# Fitting a minibinder to a helical site on a PRORP domain-containing protein

A surface that mixes oily side chains with charges of both signs poses a double problem: a binder must cover the nonpolar parts without stranding a charge or crowding a neighbor. The target here, the pentacotripeptide-repeat region of a PRORP domain-containing protein from Pentapetalae, presented such a surface across its helices and an intervening loop. All structures were computed, and every verdict on binding was a prediction from a modeled interface rather than a measurement.

Target sequence: MISAFCRGGCFEEAKQLARDFEAKYDKYDVVLLNSMLCAYCRTGDMESVIHVMRKLDELAISPDYNTFHILIKYFRKEKMYMLAYRTMVDMHKKGHQPEEELCSSLIFHLGKMRAHSEALCLQHVKDIAKDRCAMPFMRKFFIF

Starting binder: QKALRRFLIRIIAAVIQRLISLGDDDDDDDDDFFSSGSIAEIVKYLKSIFNFAMDQLEKLAKKQ

Predicted complex (target, then binder):
Amino acid sequence: MISAFCRGGCFEEAKQLARDFEAKYDKYDVVLLNSMLCAYCRTGDMESVIHVMRKLDELAISPDYNTFHILIKYFRKEKMYMLAYRTMVDMHKKGHQPEEELCSSLIFHLGKMRAHSEALCLQHVKDIAKDRCAMPFMRKFFIF
Amino acid sequence: QKALRRFLIRIIAAVIQRLISLGDDDDDDDDDFFSSGSIAEIVKYLKSIFNFAMDQLEKLAKKQ
């Protein structure tokens, strides 16, 4: 029991510091943003997570691999599988390859909720990762 | 100036990340659970670093 109190207290302190920073400043880099996002995710503050996602778009801040990874894991933990799916698609479109286990996990859950076209989309994303590992040979001989 | 601002923002990010790590590492297998007073002092110290970095950022903004 006491460990749960200490854990929640540290996460809440991290969230409060993130809020204190945002109250005074609106200039971020992606590293700070990822740390703030982690704090909001660990405390389950979905509204703040969504706010950060909107701010990324408004400020044209380029999410990095860690940004997508944090969000997808959070949305999966909250069982928001369609949002995790959209985030993973965006991650792939921006040239970041999701971890195979993360793809497989979402494919499984999307299938259970009968989101079959979405599951097939992620299967394609997962297969491209395998093709990239094999594809250097083909690219070597056929790159224009 | 911009390099200093970036450094201060990274300190703030590191403080927040350290707090998150403290929350994650609070499992009791290898943790010295009876050092919760030490955890409280570490949190207090991290907050002081945060406040210092925030104060320095404010000073940089005023020099514009």
């Amino acid at each position: 029991m006491i460990s749960a109190f200490c854990r929640g207290g540290c996460f809440e302190e991290a969230k409060q510091l993130a809020r204190d920073f945002e109250a005074k400043y609106d200039k971020y880099d992606v590293v700070l943003l990822n740390s703030m996002l982690c704090a909001y995710c660990r405390t389950g503050d979905m509204e703040s997570v969504i706010h950060v996602m909107r701010k990324l778009d408004e400020l044209a801040i380029s999410p990095d691999y860690n940004t997508f990874h944090i969000l997808i894991k959070y949305f999966r933990k909250e069982k928001m599988y369609m949002l995790a799916y959209r985030t993973m698609v965006d991650m792939h479109k921006k040239g970041h390859q999701p971890e195979e286990e993360l793809c497989s996990s979402l494919i499984f859950h999307l299938g259970k909720m009968r989101a079959h076209s979405e599951a097939l989309c992620l299967q394609h994303v997962k297969d491209i990762a395998k093709d990239r590992c094999a594809m250097p040979f083909m690219r070597k001989f056929f790159i224009f | 100036q911009k390099a200093l601002r970036r450094f201060l923002i990274r300190i703030i990010a590191a403080v927040i990340q350290r707090l998150i790590s403290l929350g994650d590492d609070d499992d009791d297998d290898d943790d010295d659970f009876f050092s919760s007073g030490s955890i409280a002092e570490i949190v207090k110290y991290l907050k002081s670093i945060f406040n210092f970095a925030m104060d320095q950022l404010e000073k940089l903004a005023k020099k514009q």

The 64-residue binder met the target with two helices and the acidic loop between them. A script chose mutations in the binder, and each variant was compared with the incumbent, the best design up to that point.

## L22P + V43A

Consider L22P + V43A, which greatly worsened predicted binding. In the incumbent, L22 on the first helix rested against target C10, and V43 on the second met target E13. The variant could not be placed reliably. Proline may have distorted the helix, and alanine offers less surface than valine, but their effects were not separated.

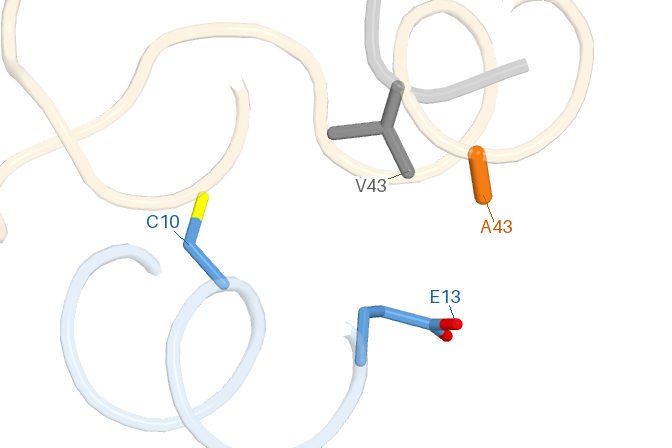
V43A laid onto the earlier pose near target C10 and E13, with the old side chain gray, the new one orange and target residues blue. In every panel, a dashed line is a polar contact in that particular model; some don't hold up in repeat predictions, and the text doesn't count them.

## D27K + M54F

The predicted affinity of D27K + M54F was lower. Loop residue D27 had grazed target R7, whereas lysine, sharing arginine's charge, made no lasting contact. On the second helix, F54 kept methionine's packing against target F21 and K24 but lost both the packing and the backbone hydrogen bond with target Y25. Either change could have been responsible.

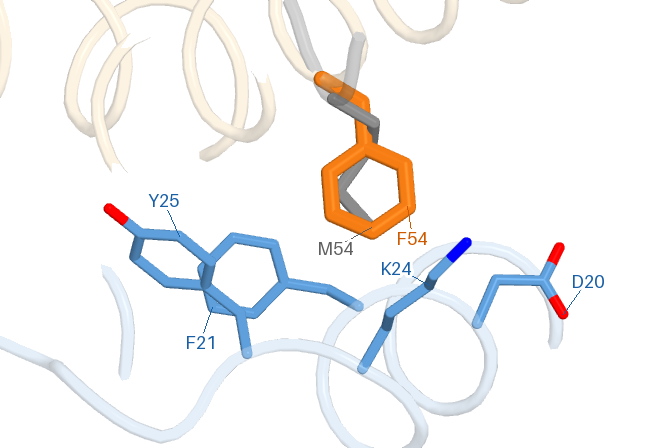
M54F with target D20, F21, K24 and Y25.

## R10F + D27W

R10F + D27W sharply weakened modeled binding. R10, on the first helix, had formed a salt bridge with target D29 and lain against target V31; phenylalanine held neither contact. W27 did settle against target R7, as aromatic rings often do with arginine, but this apparently could not compensate.

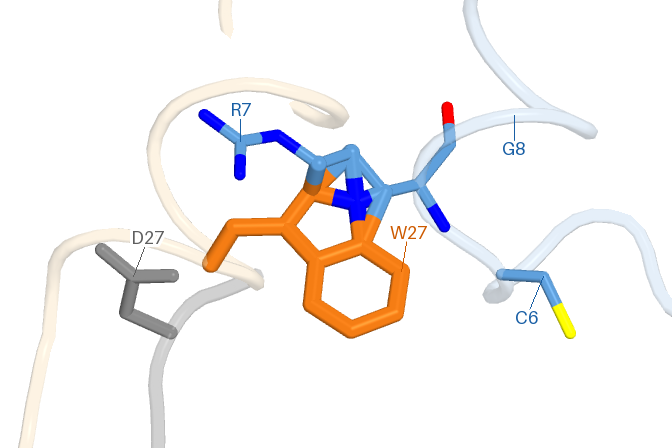
D27W with target C6, R7 and G8.

## A13D + F33Y

Consider A13D + F33Y, for which predicted binding fell steeply and no dependable pose emerged. A13, on the first helix, had nestled against target V31 and L32, its backbone hydrogen-bonded to target S35. Loop residue F33 had only brushed target I2. Aspartate was the likelier culprit, since a charge is costly to bury among aliphatic groups.

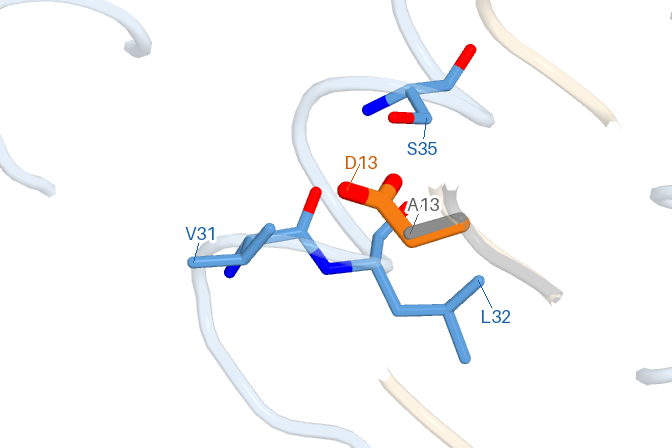
A13D laid onto the earlier pose near target V31, L32 and S35.

## A13W + L57F

Predicted affinity for A13W + L57F was severely compromised, and the pose was uncertain. Tryptophan replaced the methyl group facing target V31 and L32, while phenylalanine replaced a second-helix leucine that touched target Y25. Together with A13D, this suggested that position 13 had room only for something small, although both variants carried another mutation.

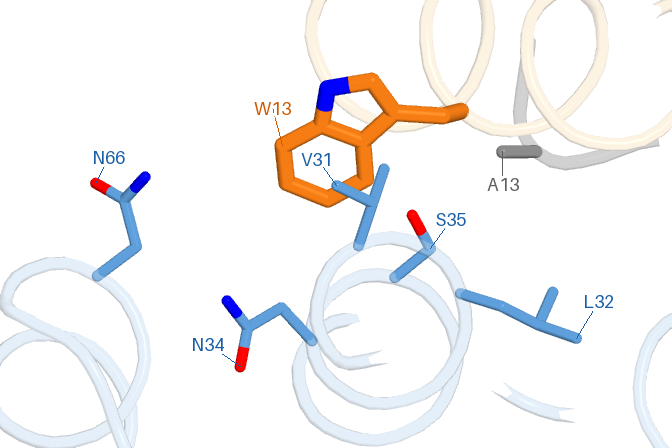
A13W with target V31, L32, N34, S35 and N66.

## R10T + G23D + F50M

R10T + G23D + F50M greatly weakened computed binding and left the binder's placement in doubt. Threonine could not replace the R10 salt bridge to target D29. Aspartate added bulk and charge where G23, ending the first helix, skimmed target R7, C10 and F11. Methionine removed a second-helix ring that had spanned target L17, D20 and F21. Any of these could have contributed.

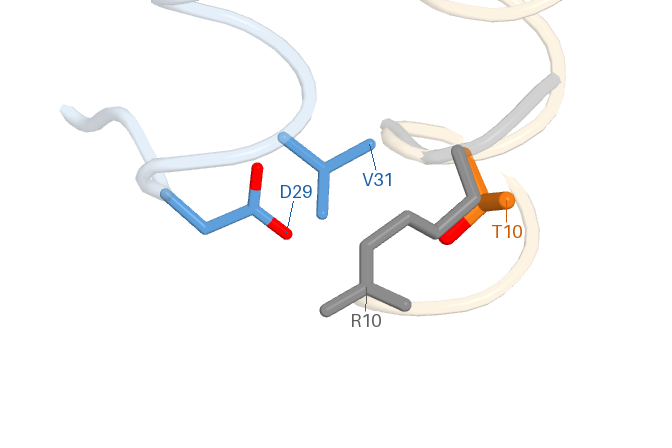
R10T laid onto the earlier pose near target D29 and V31.

## R10N + L19M + L57Y

Consider R10N + L19M + L57Y, which was predicted to bind far more weakly, with no trustworthy pose. L19, on the first helix, had fitted against target E13, A14 and L17, and L57 against target Y25. Aromatic, hydroxyl and amide replacements for R10 had now all accompanied large losses. That pointed to its pairing with target D29, without isolating it.

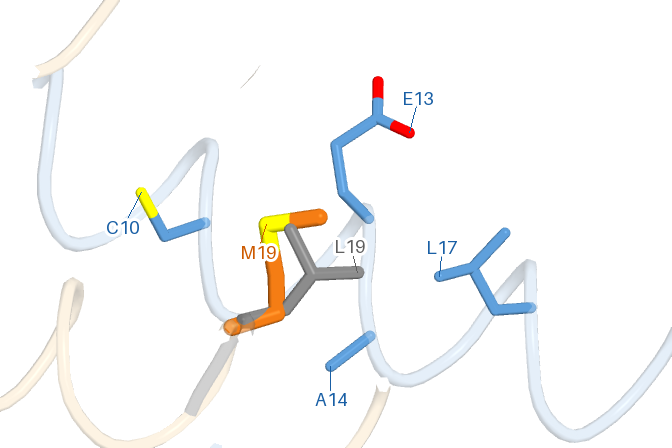
L19M with target C10, E13, A14 and L17.

## S36V + M54F + E58Y

Modeled affinity for S36V + M54F + E58Y was reduced. All three lay on the second helix. V36 reached target I2 and C6, where serine had been idle. F54 kept methionine's neighbors this time but again lost the backbone hydrogen bond to target Y25. Y58 retained its own backbone bond to that tyrosine but gave up glutamate's salt bridge with target K24. The added nonpolar contact apparently did not repay the polar losses.

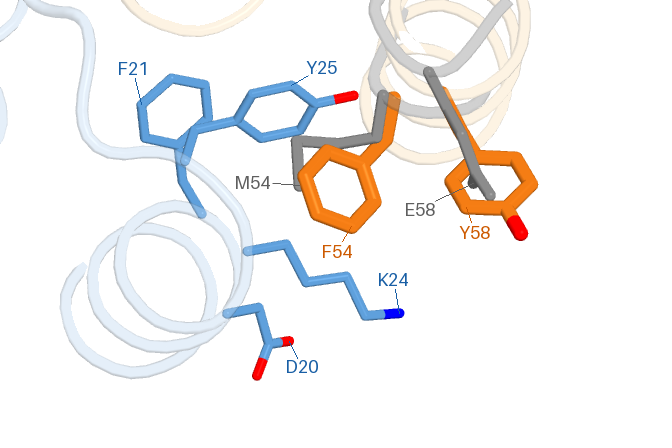
M54F and E58Y with target D20, F21, K24 and Y25.

## D24E + D26A + F33D

D24E + D26A + F33D left predicted binding about the same. In the loop, E24 preserved aspartate's contact with target F11 and its salt bridge to target R42. It also lay against that arginine, while binder I20 ceased to. A26 loosened the contact with target R7, and D33 lost a faint one with target I2. Keeping the acid at position 24 probably made these changes tolerable. The incumbent stayed.

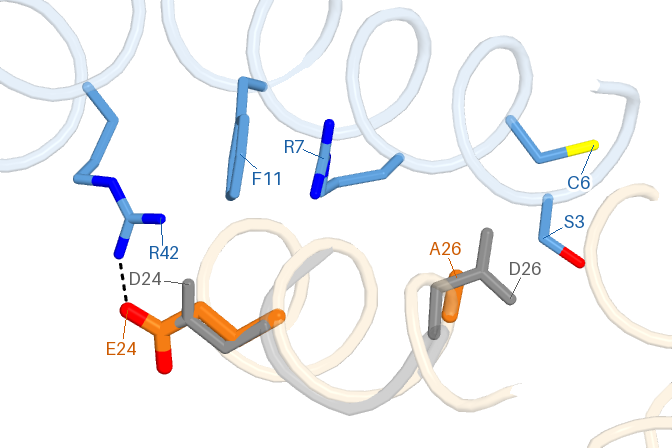
D24E and D26A with target S3, C6, R7, F11 and R42.

## R5E + D27E + A61R

Consider R5E + D27E + A61R, which improved predicted binding. R5, early in the first helix, had lacked a stable partner. Glutamate there formed a salt bridge with target K27, hydrogen-bonded to target Y25 and lay against both. In the loop, the longer E27 turned a glancing contact with target R7 into a salt bridge.

Near the end of the second helix, R61 reached what alanine had not, resting against target Y25 and hydrogen-bonding to the backbone of target K24. Binder I9 also gained contact with target K27. Better-matched charge and reach at the edges of the site plausibly explained the gain, though no single mutation could be credited. This variant became the incumbent.

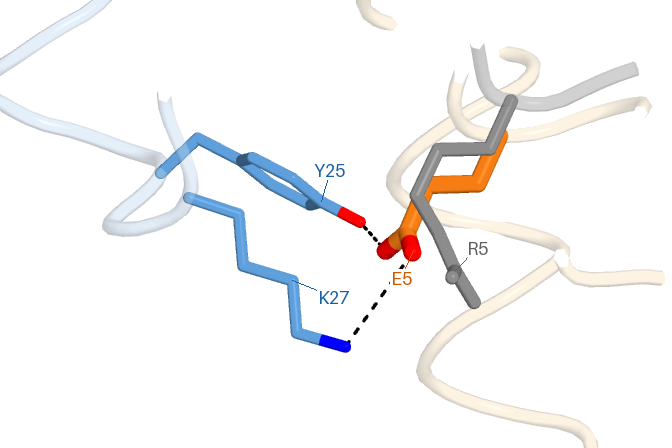
R5E with target Y25 and K27.

## L19F + I39E + F50M

Predicted affinity for L19F + I39E + F50M dropped drastically, and the pose was unresolved. Phenylalanine may have crowded the leucine's place against target E13, A14 and L17. Glutamate put a charge where second-helix I39 had grazed target C10, and methionine again removed the ring facing target L17, D20 and F21. Blame could not be divided.

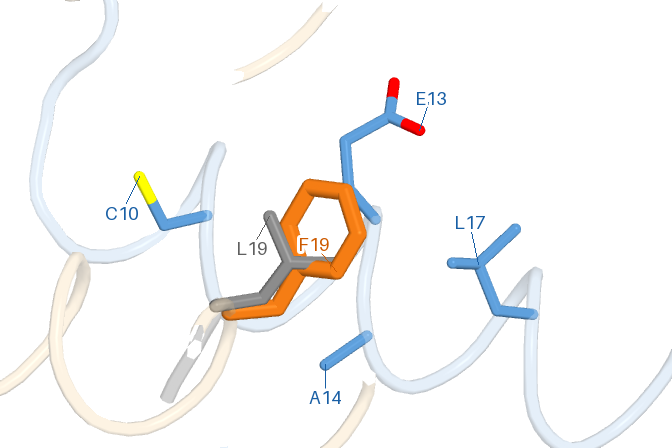
L19F laid onto the earlier pose near target C10, E13, A14 and L17.

## E5W + D26Q

E5W + D26Q weakened modeled binding by a wide margin, and no convincing arrangement was found. Tryptophan removed the carboxylate that had engaged target K27 and Y25. D26 had only skimmed target C6 and R7, and alanine had been tolerated there, so suspicion fell mainly on position 5.

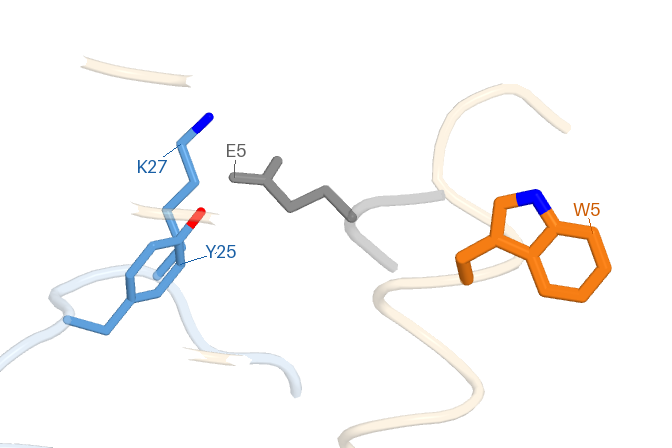
E5W laid onto the earlier pose near target Y25 and K27.

## I9R + Q17D + F50H

Consider I9R + Q17D + F50H, which was expected to bind much more poorly and could not be positioned with confidence. On the first helix, I9 had lain against target K27 and L32, an unwelcoming setting for another positive charge, while Q17 had just reached target S35. Histidine offered a smaller, more polar ring than F50 beside target L17 and F21. Together they probably eroded the nonpolar center.

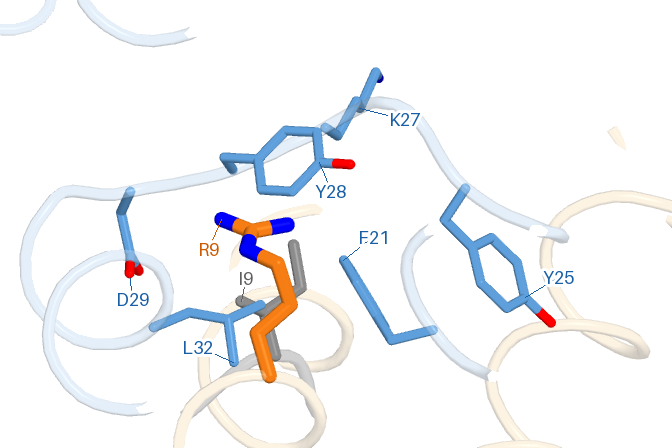
I9R with target F21, Y25, K27, Y28, D29 and L32.

## D24W + D26K

Computed affinity for D24W + D26K was much lower. W24 touched target F11 and R42 but could not form the salt bridge, and K26 brought a positive charge close to target R7. Binder Q17 gained packing and a hydrogen bond with target S35, while binder I16 lost target L17. The contrast with the variant containing D24E suggested that this arginine-bearing patch favored an acidic loop.

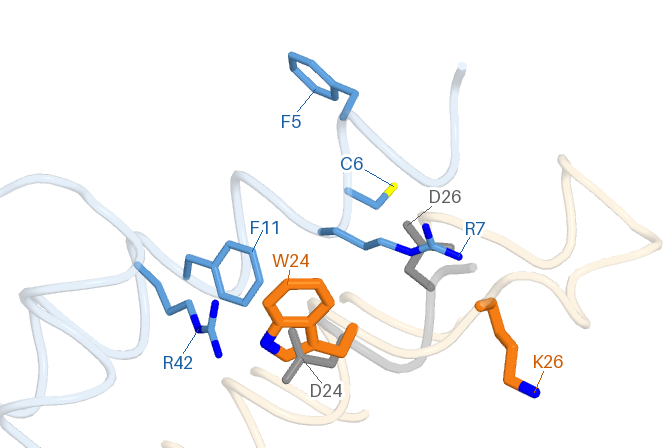
D24W and D26K with target F5, C6, R7, F11 and R42.

## V15Y + I16L + L22M

V15Y + I16L + L22M severely weakened predicted binding, leaving the pose undetermined. Along the first helix, V15 had grazed target L17, I16 had fitted against target L17, A18 and S35, and L22 had met target C10. The replacements remained largely hydrophobic, so shape was the likelier problem, whether through tyrosine's bulk or altered branching at the other positions.

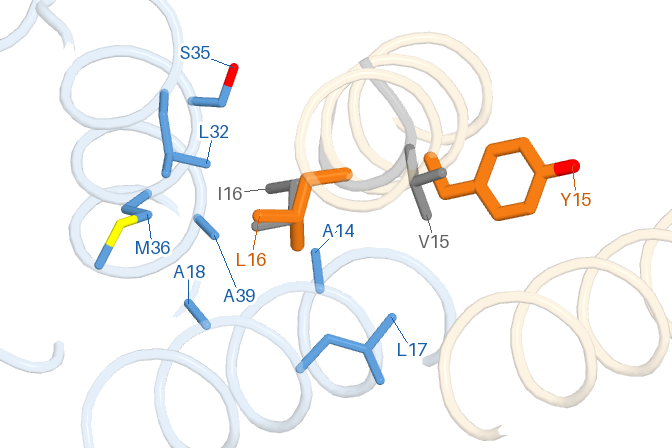
I16L and V15Y with target A14, L17, A18, L32, S35, M36 and A39.

## F33D + G37A

Consider F33D + G37A, which left modeled binding essentially unchanged. Neither loop position 33 nor second-helix position 37 engaged the target consistently, before or after. Even exchanging a ring for a charge seemed to matter little at this fringe. The incumbent was retained.

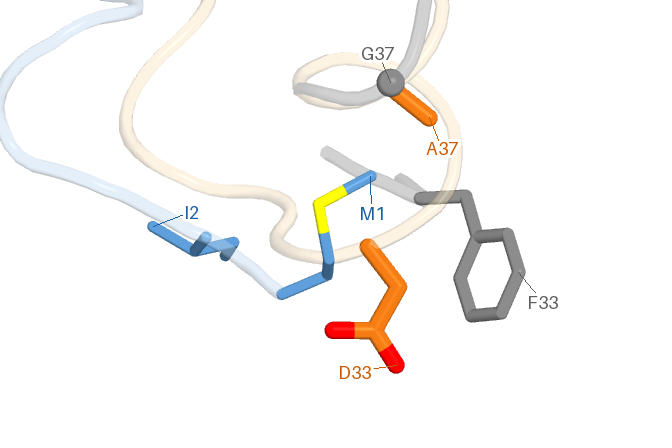
F33D and G37A near target M1 and I2, with the old binder laid onto the new pose.

## L19V + I20V

Predicted affinity for L19V + I20V was about unaltered. On the first helix, V19 kept target E13 and A14 and exchanged target L17 for C10. V20 kept target C38 and A39 and exchanged target R42 for F11. Elsewhere, binder K47 lost target L17, and binder R61 gained a salt bridge with target D26. Smaller aliphatic residues seemed able to find substitute contacts, whereas methionine and phenylalanine at 19 had accompanied large losses. The valines were not carried forward.

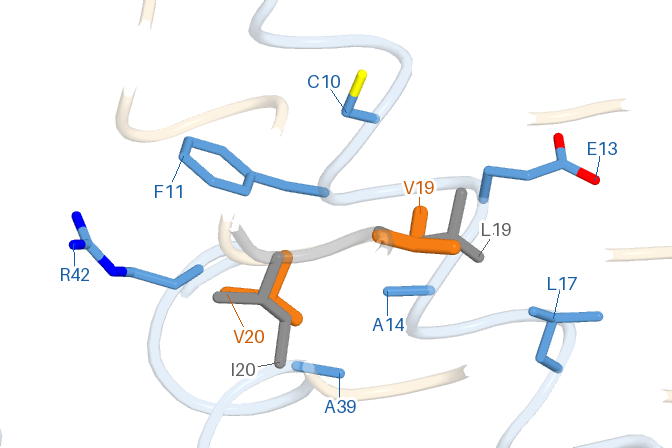
I20V and L19V with target C10, F11, E13, A14, L17, A39 and R42.

## D30P + E58L

D30P + E58L strengthened predicted binding. Loop position 30 had no persistent target contact as either residue. E58 no longer held its original contacts in the incumbent, and leucine only brushed target K24 and Y25. Binder R61 traded its hydrogen bond to the backbone of target K24 for a salt bridge with target D26. These contacts did not clearly explain the gain; proline may have stiffened the loop, or removing the nearby glutamate may have freed R61. Both mutations were kept.

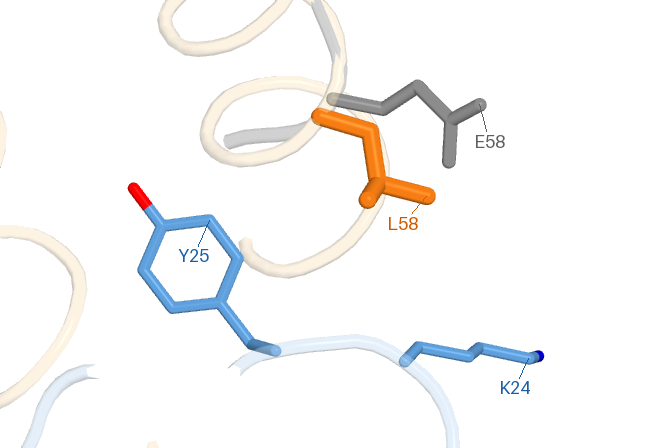
E58L with target K24 and Y25.

## The resulting design

The best design overall carried R5E + D27E + D30P + E58L + A61R. It was predicted to bind better than the start, and its interface was modeled with confidence.

Final binder: QKALERFLIRIIAAVIQRLISLGDDDEDDPDDFFSSGSIAEIVKYLKSIFNFAMDQLLKLRKKQ

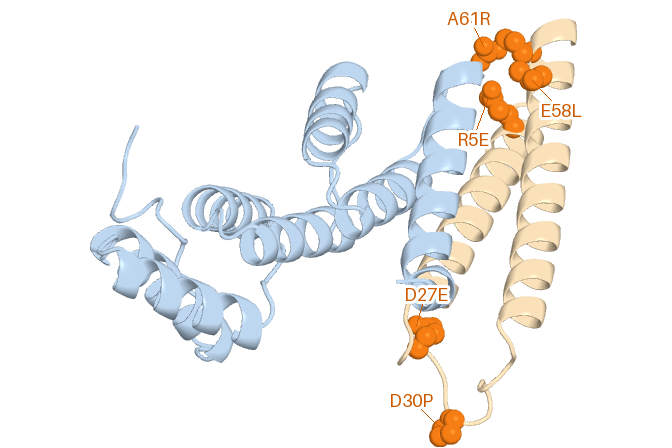
The final complex, with the target pale blue, the binder pale orange and side chains that differ from the start as orange spheres.

## What the target wants from a binder

The predictions favored a close-fitting nonpolar center bordered by complementary charges, although mutations always came in groups and single-position preferences remained inferences. On the binder's first helix, that meant a small residue at 13, against target V31 and L32, and aliphatic residues at 9, 12, 16, 19, 20 and 22, with valine tolerated at 19 and 20. On the second, F50, M54 and L57 covered the stretch from target L17 through F21 to Y25, while V43 and K47 met target E13.

Around the edge, the models favored a binder acid at 5 for target K27 and Y25, arginine at 10 for target D29, an acid at 24 for target R42, and arginine at 61 for target Y25 and D26. Glutamate at 27 accompanied a gain, though its salt bridge to target R7 was not evident in the final model. Proline at 30 and leucine at 58 were favored as a pair, and positions 33 and 37 appeared permissive.

The predictions argued against charge or extra bulk in the center, proline within the first helix, replacing F50 or placing phenylalanine at 54, and lysine in the loop facing target R7. They also disfavored trading a salt bridge for an aromatic ring, even one that still touched the target.